Minibinder edits against a Roadblock/LAMTOR2 domain

The binder covered a mostly helical surface on a Roadblock/LAMTOR2 domain-containing protein from Euryarchaeota, where a hydrophobic patch lay beside arginines, lysines and an aspartate. All structures and changes in binding described here came from computation, not measurement.

Target sequence: MKEVIERLVKDSPIYLSILVDRKEGLPVLSSQEGEVDIEKVSAYFASAVDEIIKATQCCETGDTVEEVLVTTSNNYVILNPIGERFVLVSILERGENLGIASLMSKRCASKLLGRLEERW

Starting binder, 85 residues: NEEDEELEKDFKELWEAFEIAFEAVKRLVAEGKIPPQTEFEIGALAAYAAQKFNNGKYESAKSLIEDVLEDIEELEEFVEEKVNQ

Co-folded model of the target and the binder:
């Protein structure tokens, strides 16, 4: 699993990717250590993703959240829910190719889902 | 250097395989078996691999085009299983 996340960062514009357990609000795997407070980032995005999912469910469209994009002054943050328990958090700089980052993070999330279902 | 020459050769061979496989993807779209969005996404990833290659990022380019070929193979297997149901 860590190799899938490391390849995402190596081969795409994404410079940080974190697999987060949404139930515990804790990082499971990260492409980096020590430069960012990974634990706080994981806790806040886990909570935020859960609230966004609840909000879309209130719309009663029958949809599933596939991607949340956060655009900041310097970065994009891509959140890909993985089943009901996980979320992939990926960060890239503004000015990088967002379209490719979105495609590759979606592909990574799908691979992680398959691996996580085999273990859980 | 010799390592880069090997990677460059590997990418070119994989790209030729991709060109053949991508024609099959286009055919599946034309037959209505997969959505056009799938062809677009496969094509976009392959184009990104080519961009990496043109920028001298041979290891990353090779890794990306190998992933694209794997995705096409999985797509073809999925479609074949669906047709046989």
């Amino acid at each position: 699993m860590k190799e899938v996340i490391e390849r995402l960062v190596k081969d795409s514009p994404i410079y940080l990717s974190i697999l987060v357990d949404r139930k515990e609000g804790l990082p499971v795997l990260s492409s980096q250590e020590g430069e960012v407070d990974i634990e706080k980032v994981s806790a806040y995005f886990a909570s935020a993703v859960d609230e966004i999912i609840k909000a879309t469910q209130c719309c009663e469209t029958g949809d599933t959240v596939e991607e949340v994009l956060v655009t900041t002054s310097n970065n994009y943050v891509i959140l890909n829910p993985i089943g009901e328990r996980f979320v992939l958090v990926s960060i890239l700089e503004r000015g990088e190719n967002l379209g490719i980052a979105s495609l590759m993070s979606k592909r990574c999330a799908s691979k992680l889902l398959g691996r996580l279902e085999e273990r859980w | 250097n010799e390592e880069d020459e090997e990677l460059e050769k590997d990418f070119k061979e994989l790209w030729e395989a991709f060109e053949i496989a991508f024609e099959a993807v286009k055919r599946l779209v034309a037959e209505g078996k997969i959505p056009p969005q799938t062809e677009f996404e496969i094509g976009a990833l392959a184009a990104y691999a080519a961009q990496k290659f043109n920028n001298g990022k041979y290891e990353s380019a090779k890794s990306l085009i190998e992933d694209v070929l794997e995705d096409i193979e999985e797509l073809e297997e999925f479609v074949e299983e669906k047709v046989n149901q």

Binder helix 2 initially laid E41, L45 and Y48 across the patch formed by target I100, L103 and M104. Helix 3 faced the charged target residues R7, K10, D11 and R107. Each step edited the incumbent, the best design so far, and was compared with it. Residues below belong to the binder unless marked as the target's.

Step 1. S60T on the target: probable wash. S60, in helix 3, had hydrogen-bonded to target D11, whereas threonine rested against that residue, and L64 lost its own contact with it. The new packing may have offset those losses. The starting design remained the incumbent.

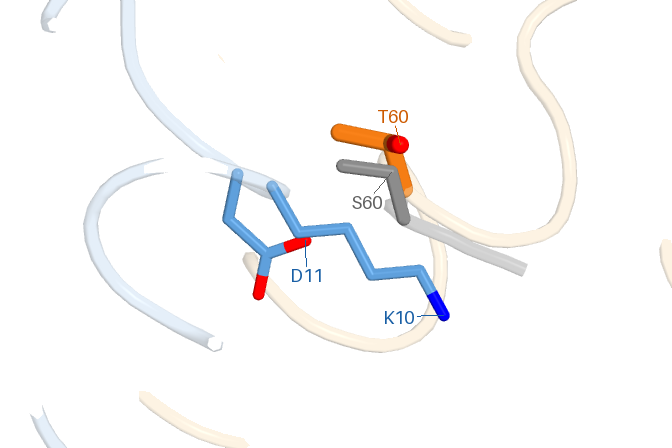
S60T beside target K10 and D11, with the old side chain gray, the new one orange and target residues blue. Throughout, dashed lines are the polar contacts of just the one model drawn; the text goes by what most predictions agree on, which may be fewer bonds.

Step 2. The E80A variant was thought to leave the binder just as able to bind the target. Neither glutamate nor alanine at this helix 3 position kept in touch with the target, which probably explained the indifference. The edit was not kept.

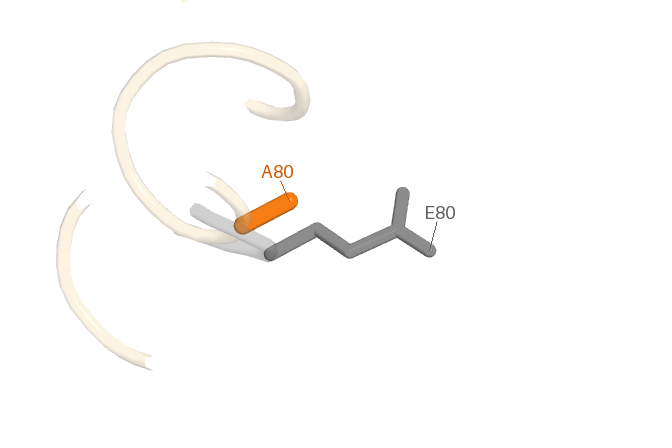
E80A, with no target residue close enough to be drawn.

Step 3. Under Y48H, predicted affinity held steady. Tyrosine had lain against target I100 and M104. Histidine kept the first contact and added a hydrogen bond to the backbone of target D11, while S63 lost its bond to that aspartate. A smaller, polar ring apparently made an even trade, and Y48 stayed.

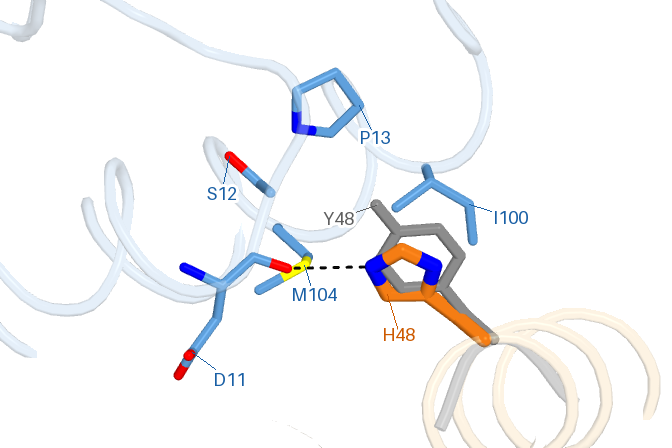
Y48H among target D11, S12, P13, I100 and M104.

Step 4. Annotation for the binder: Y48L was predicted to make it bind much worse. The tyrosine had covered target I100 and M104, but the leucine variant could not be placed reliably and was dropped. Since histidine had been tolerated, a flat ring may have mattered more here than hydrophobicity alone.

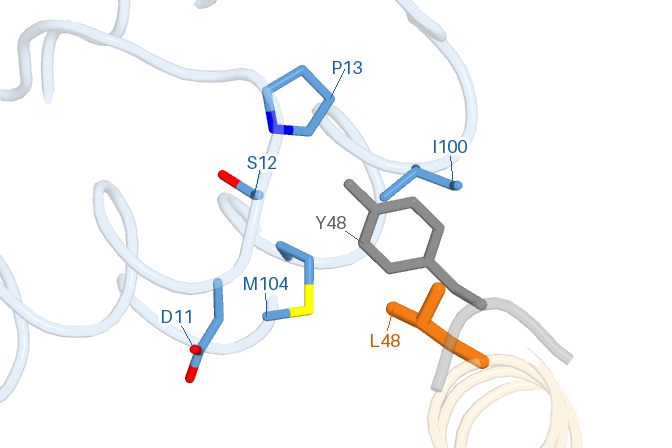
Y48L with target D11, S12, P13, I100 and M104.

Step 5. There was reason to expect that D71Q made binding much stronger. Glutamine still lay against target R107 but gave up the aspartate's salt bridge, and E74, further along helix 3, paired with the arginine instead. S63 also settled against target R7, which lost its salt bridge to D67. Removing one charge may have let the neighboring acids find a better arrangement. This variant became the incumbent.

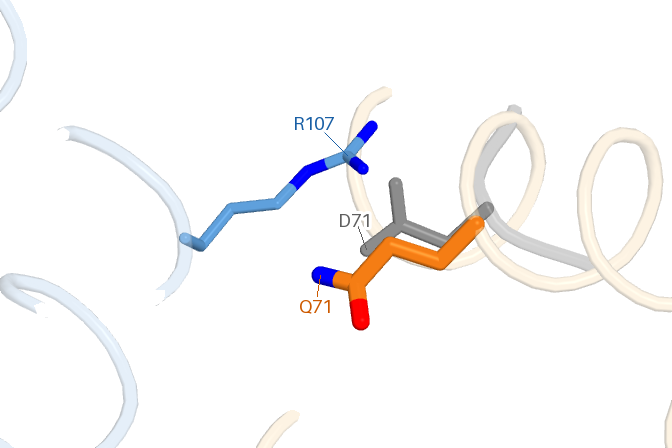
D71Q beside target R107.

Step 6. L64R — computed call: much worse. Like leucine, arginine touched target D11 and M104. It added a salt bridge to that aspartate, whose backbone also gained hydrogen bonds from Y48 and K52. However, the new positive charge sat close to target R7, and repulsion plausibly outweighed the gains. The edit was discarded.

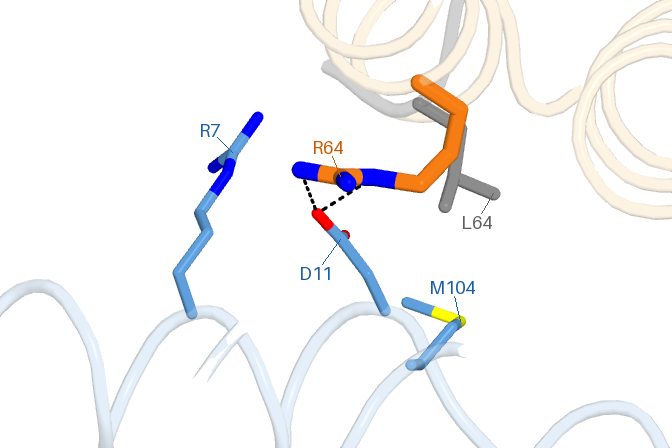
L64R with target R7, D11 and M104.

Step 7. E74F on the target: probable large impairment. The recently gained salt bridge to target R107 disappeared, and phenylalanine found no lasting contact to replace it. This suggested that the charge pair was valuable, and E74 was retained.

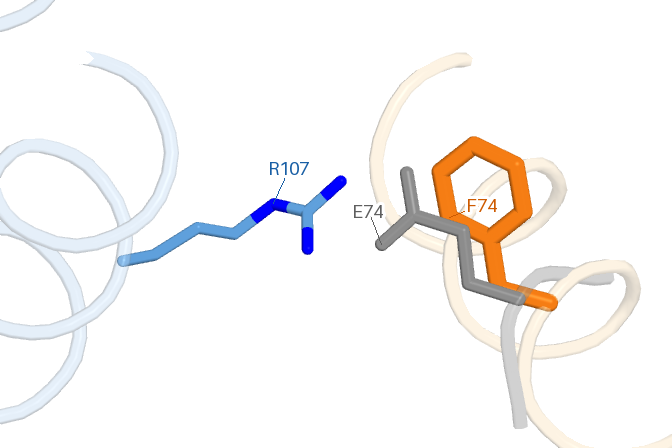
E74F near target R107.

Step 8. The E41D/K52V variant was thought to leave the binder better able to bind the target. In helix 2, the shorter D41 still touched target L103 but lost the salt bridge to target K106. K52 had only grazed target K10 and D11, and valine made no persistent contact. These changes did not explain the gain, and neither edit was tested alone. Both entered the incumbent.

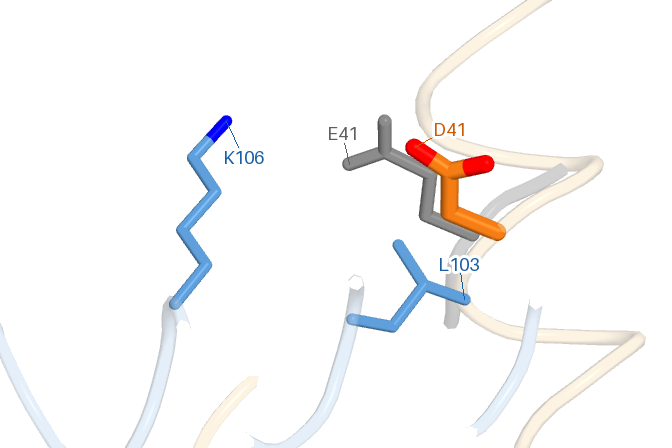
E41D beside target L103 and K106.

Step 9. Under Y48V/E70D, predicted affinity fell sharply. In the incumbent, Y48 rested on target I100 and E70 formed a salt bridge with target R107. The variant had no dependable bound model, so removal of the ring could not be separated from shortening of the acid. Neither edit was kept.

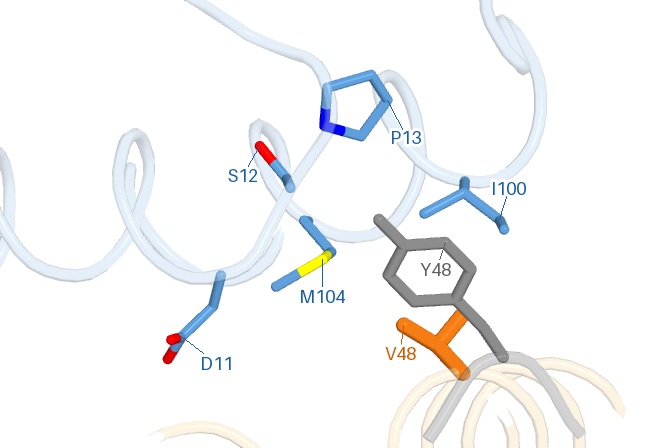
Y48V with target D11, S12, P13, I100 and M104.

Step 10. Annotation for the binder: Y48R/E74K was predicted to make it bind far worse. The pair replaced the ring on target I100 with a charged chain and reversed a charge that had attracted target R107. Either could have hurt, but the binding geometry was too uncertain to show new contacts. The incumbent stood.

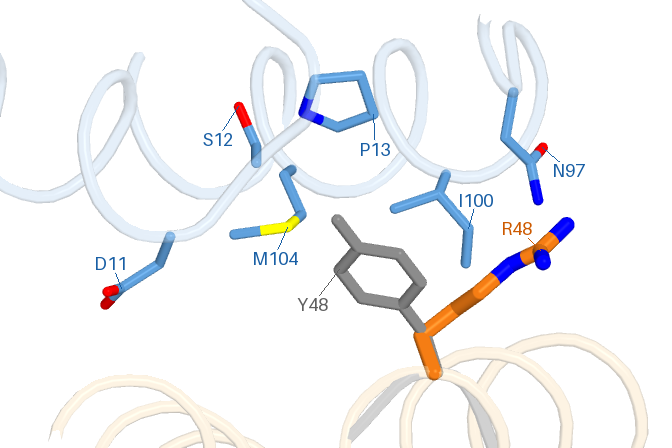
Y48R, with the variant overlaid on the earlier design's pose, near target D11, N97, I100 and M104.

Step 11. There was reason to expect that Y48R made binding much weaker. Even with E74 intact, no trustworthy pose emerged, so this edit sufficed for a large loss. A flexible cation was probably a poor substitute for a ring against hydrophobic target I100. It was set aside.

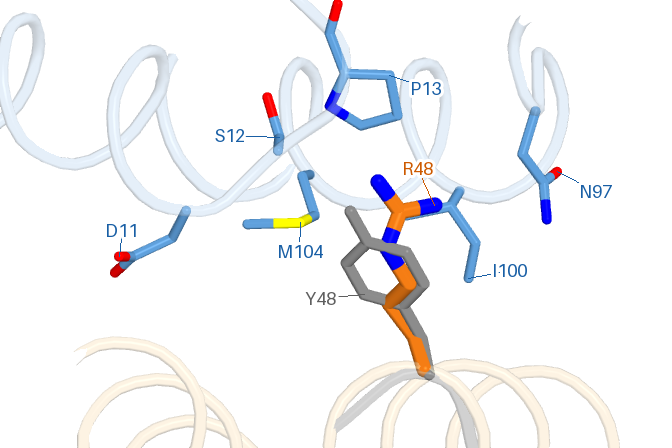
Y48R alone, overlaid on the earlier design's pose, near target D11, N97, I100 and M104.

Step 12. Y48A — computed call: much worse. Alanine left only a methyl group where tyrosine had reached target I100, presumably too little to cover the patch. The variant's position on the target was unresolved, and Y48 remained.

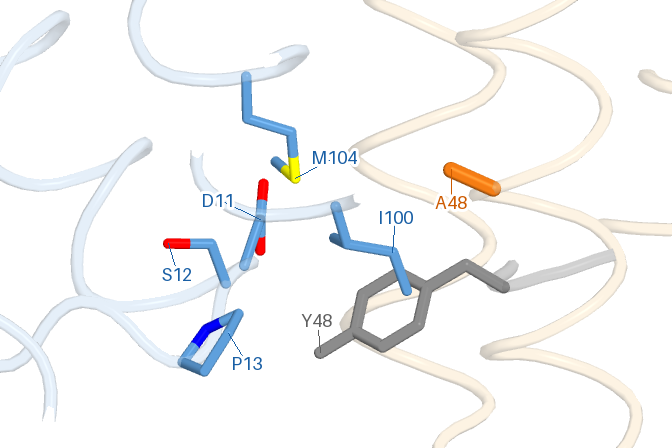
Y48A among target D11, S12, P13, I100 and M104.

Step 13. Y48W/E74K on the target: probable severe impairment. Tryptophan kept contact with target I100, extended onto target loop residues S12 and P13, and hydrogen-bonded to the backbone of target D11. K74 held no contact, and target R107 lost its salt bridges to positions 67, 70 and 74. That arginine gained contact with L45, and its packing with Q71 gave way to a hydrogen bond. Disruption of the acidic cluster seemed the likelier cause, although neither edit was isolated. Both were dropped.

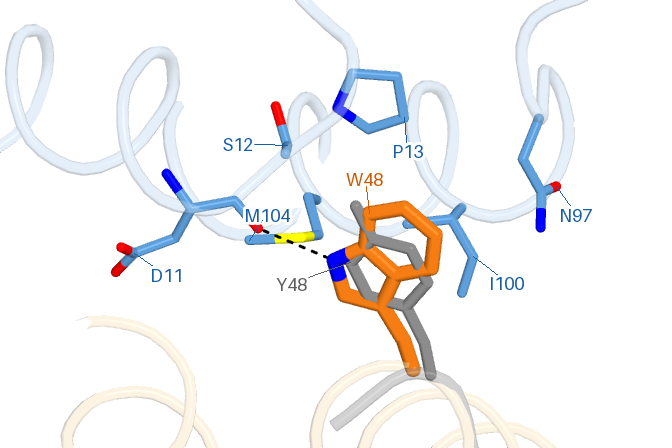
Y48W with target D11, S12, P13, N97, I100 and M104.

Step 14. The E74V variant was thought to leave the binder far less able to bind the target. Valine, like phenylalanine earlier, gave up the salt bridge to target R107 and made no stable contact. Similar results from a small and a large hydrophobe pointed to the missing charge. The incumbent was unchanged.

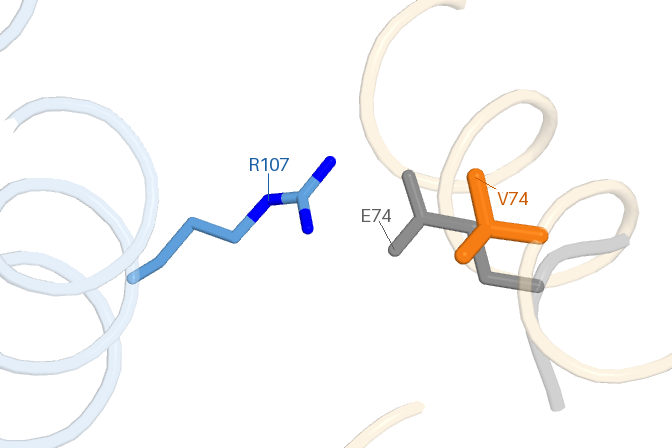
E74V near target R107.

Step 15. Under E80A, now applied to the newer incumbent, predicted affinity held steady. Position 80 still lay outside the interface with either side chain, and the edit was again left out.

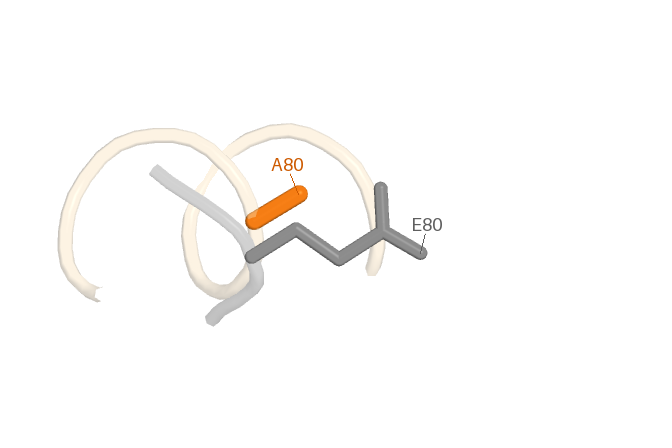
E80A, with no target residue near enough to appear.

Step 16. Annotation for the binder: Y48T/E59Q was predicted to make it bind much worse. The edits removed the ring lying on target I100 and the negative charge paired with target R7 and K10. No reliable complex was obtained, and the pair was rejected. Earlier results made ring loss a plausible cause, leaving the effect of E59Q unknown.

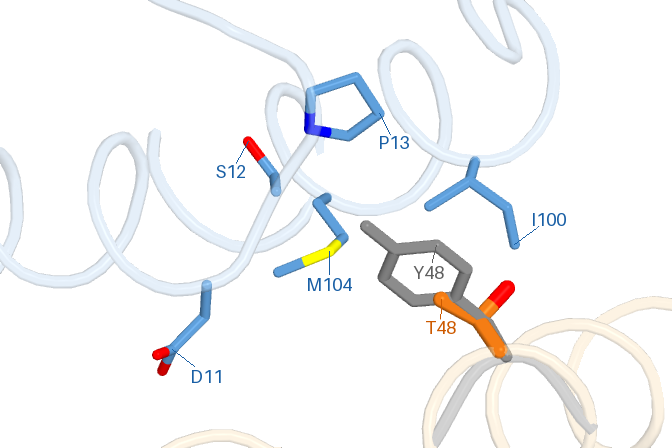
Y48T, with the variant overlaid on the earlier design's pose, near target D11, P13, I100 and M104.

Step 17. There was reason to expect that D67N made binding much weaker. Aspartate had lain against target R107 and formed salt bridges with it and target K111. Asparagine instead hydrogen-bonded to target R107 and touched target R7. Elsewhere, E70 replaced E59 as the partner of target R7, S60 lost its bond to target D11, and L45 gained contact with target I100 and M104. Because asparagine is close to aspartate in size, the lost charge was the likely cause. D67 stayed.

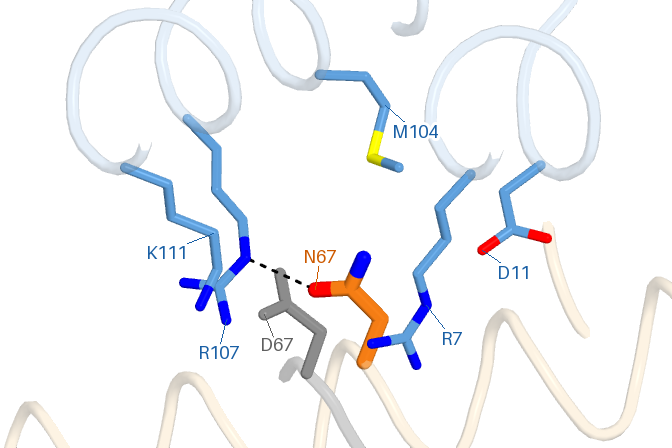
D67N among target R7, D11, M104, R107 and K111.

Step 18. E70Y — computed call: worse. Glutamate had formed a salt bridge with target R107, which tyrosine merely brushed. The loss was milder than those at positions 67 and 74, suggesting a supporting role for this acid. The edit was not adopted.

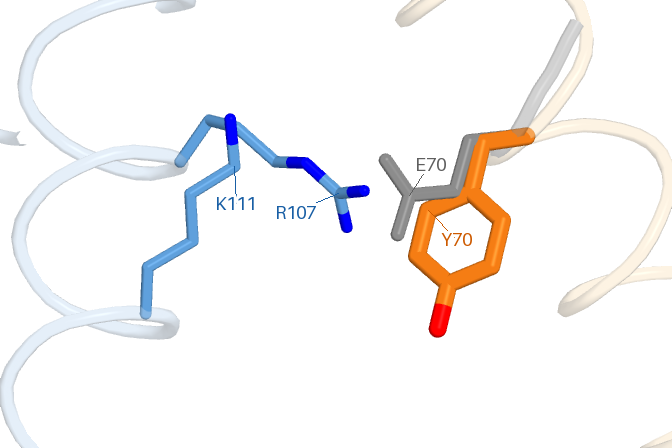
E70Y beside target R107 and K111.

Step 19. L64I on the target: probable improvement. Leucine had touched target D11 and M104, whereas isoleucine kept only the former, so the contacts did not explain the gain. Its different branching may have fitted better, without the charge that arginine had brought near target R7. The edit joined the incumbent.

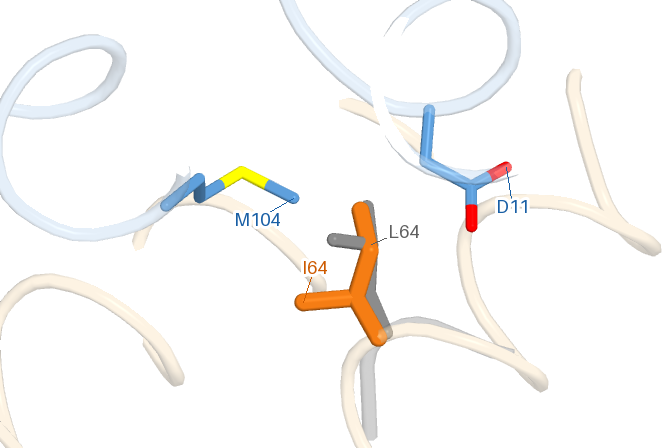
L64I with target D11 and M104.

The best design overall carried E41D/K52V/L64I/D71Q. It was predicted to bind far better than the starting design, and its interface was modelled with confidence.

Final sequence: NEEDEELEKDFKELWEAFEIAFEAVKRLVAEGKIPPQTEFDIGALAAYAAQVFNNGKYESAKSIIEDVLEQIEELEEFVEEKVNQ

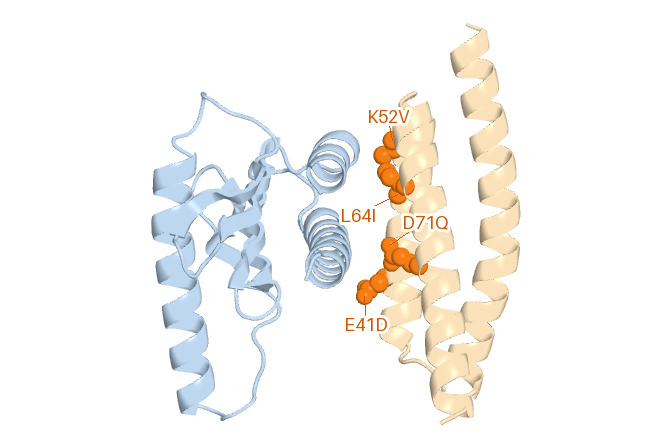
The final complex, with the target pale blue, the binder pale orange and side chains that differ from the start as orange spheres.

The predictions favored a row of acids on helix 3, with D67, E70 and E74 around target R107 and D67 also reaching target K111. Replacing these with neutral residues was costly, yet neutral glutamine was much preferred at 71, so the placement of charge seemed to matter more than its amount. Position 64 favored isoleucine over leucine and disfavored arginine near target R7. Small hydroxyl residues at 60 and 63 met target D11, and E59 paired with target K10, although the need for these contacts was not established.

On helix 2, the predictions favored a flat ring at 48, tyrosine or histidine, against target I100, with L45 covering target L103 and M104. D41 and V52 were favored as a pair, and tryptophan at 48 remained unresolved. The clearest things to avoid were small, aliphatic or arginine side chains at 48, a positive charge at 64, and loss of the acids at 67 and 74.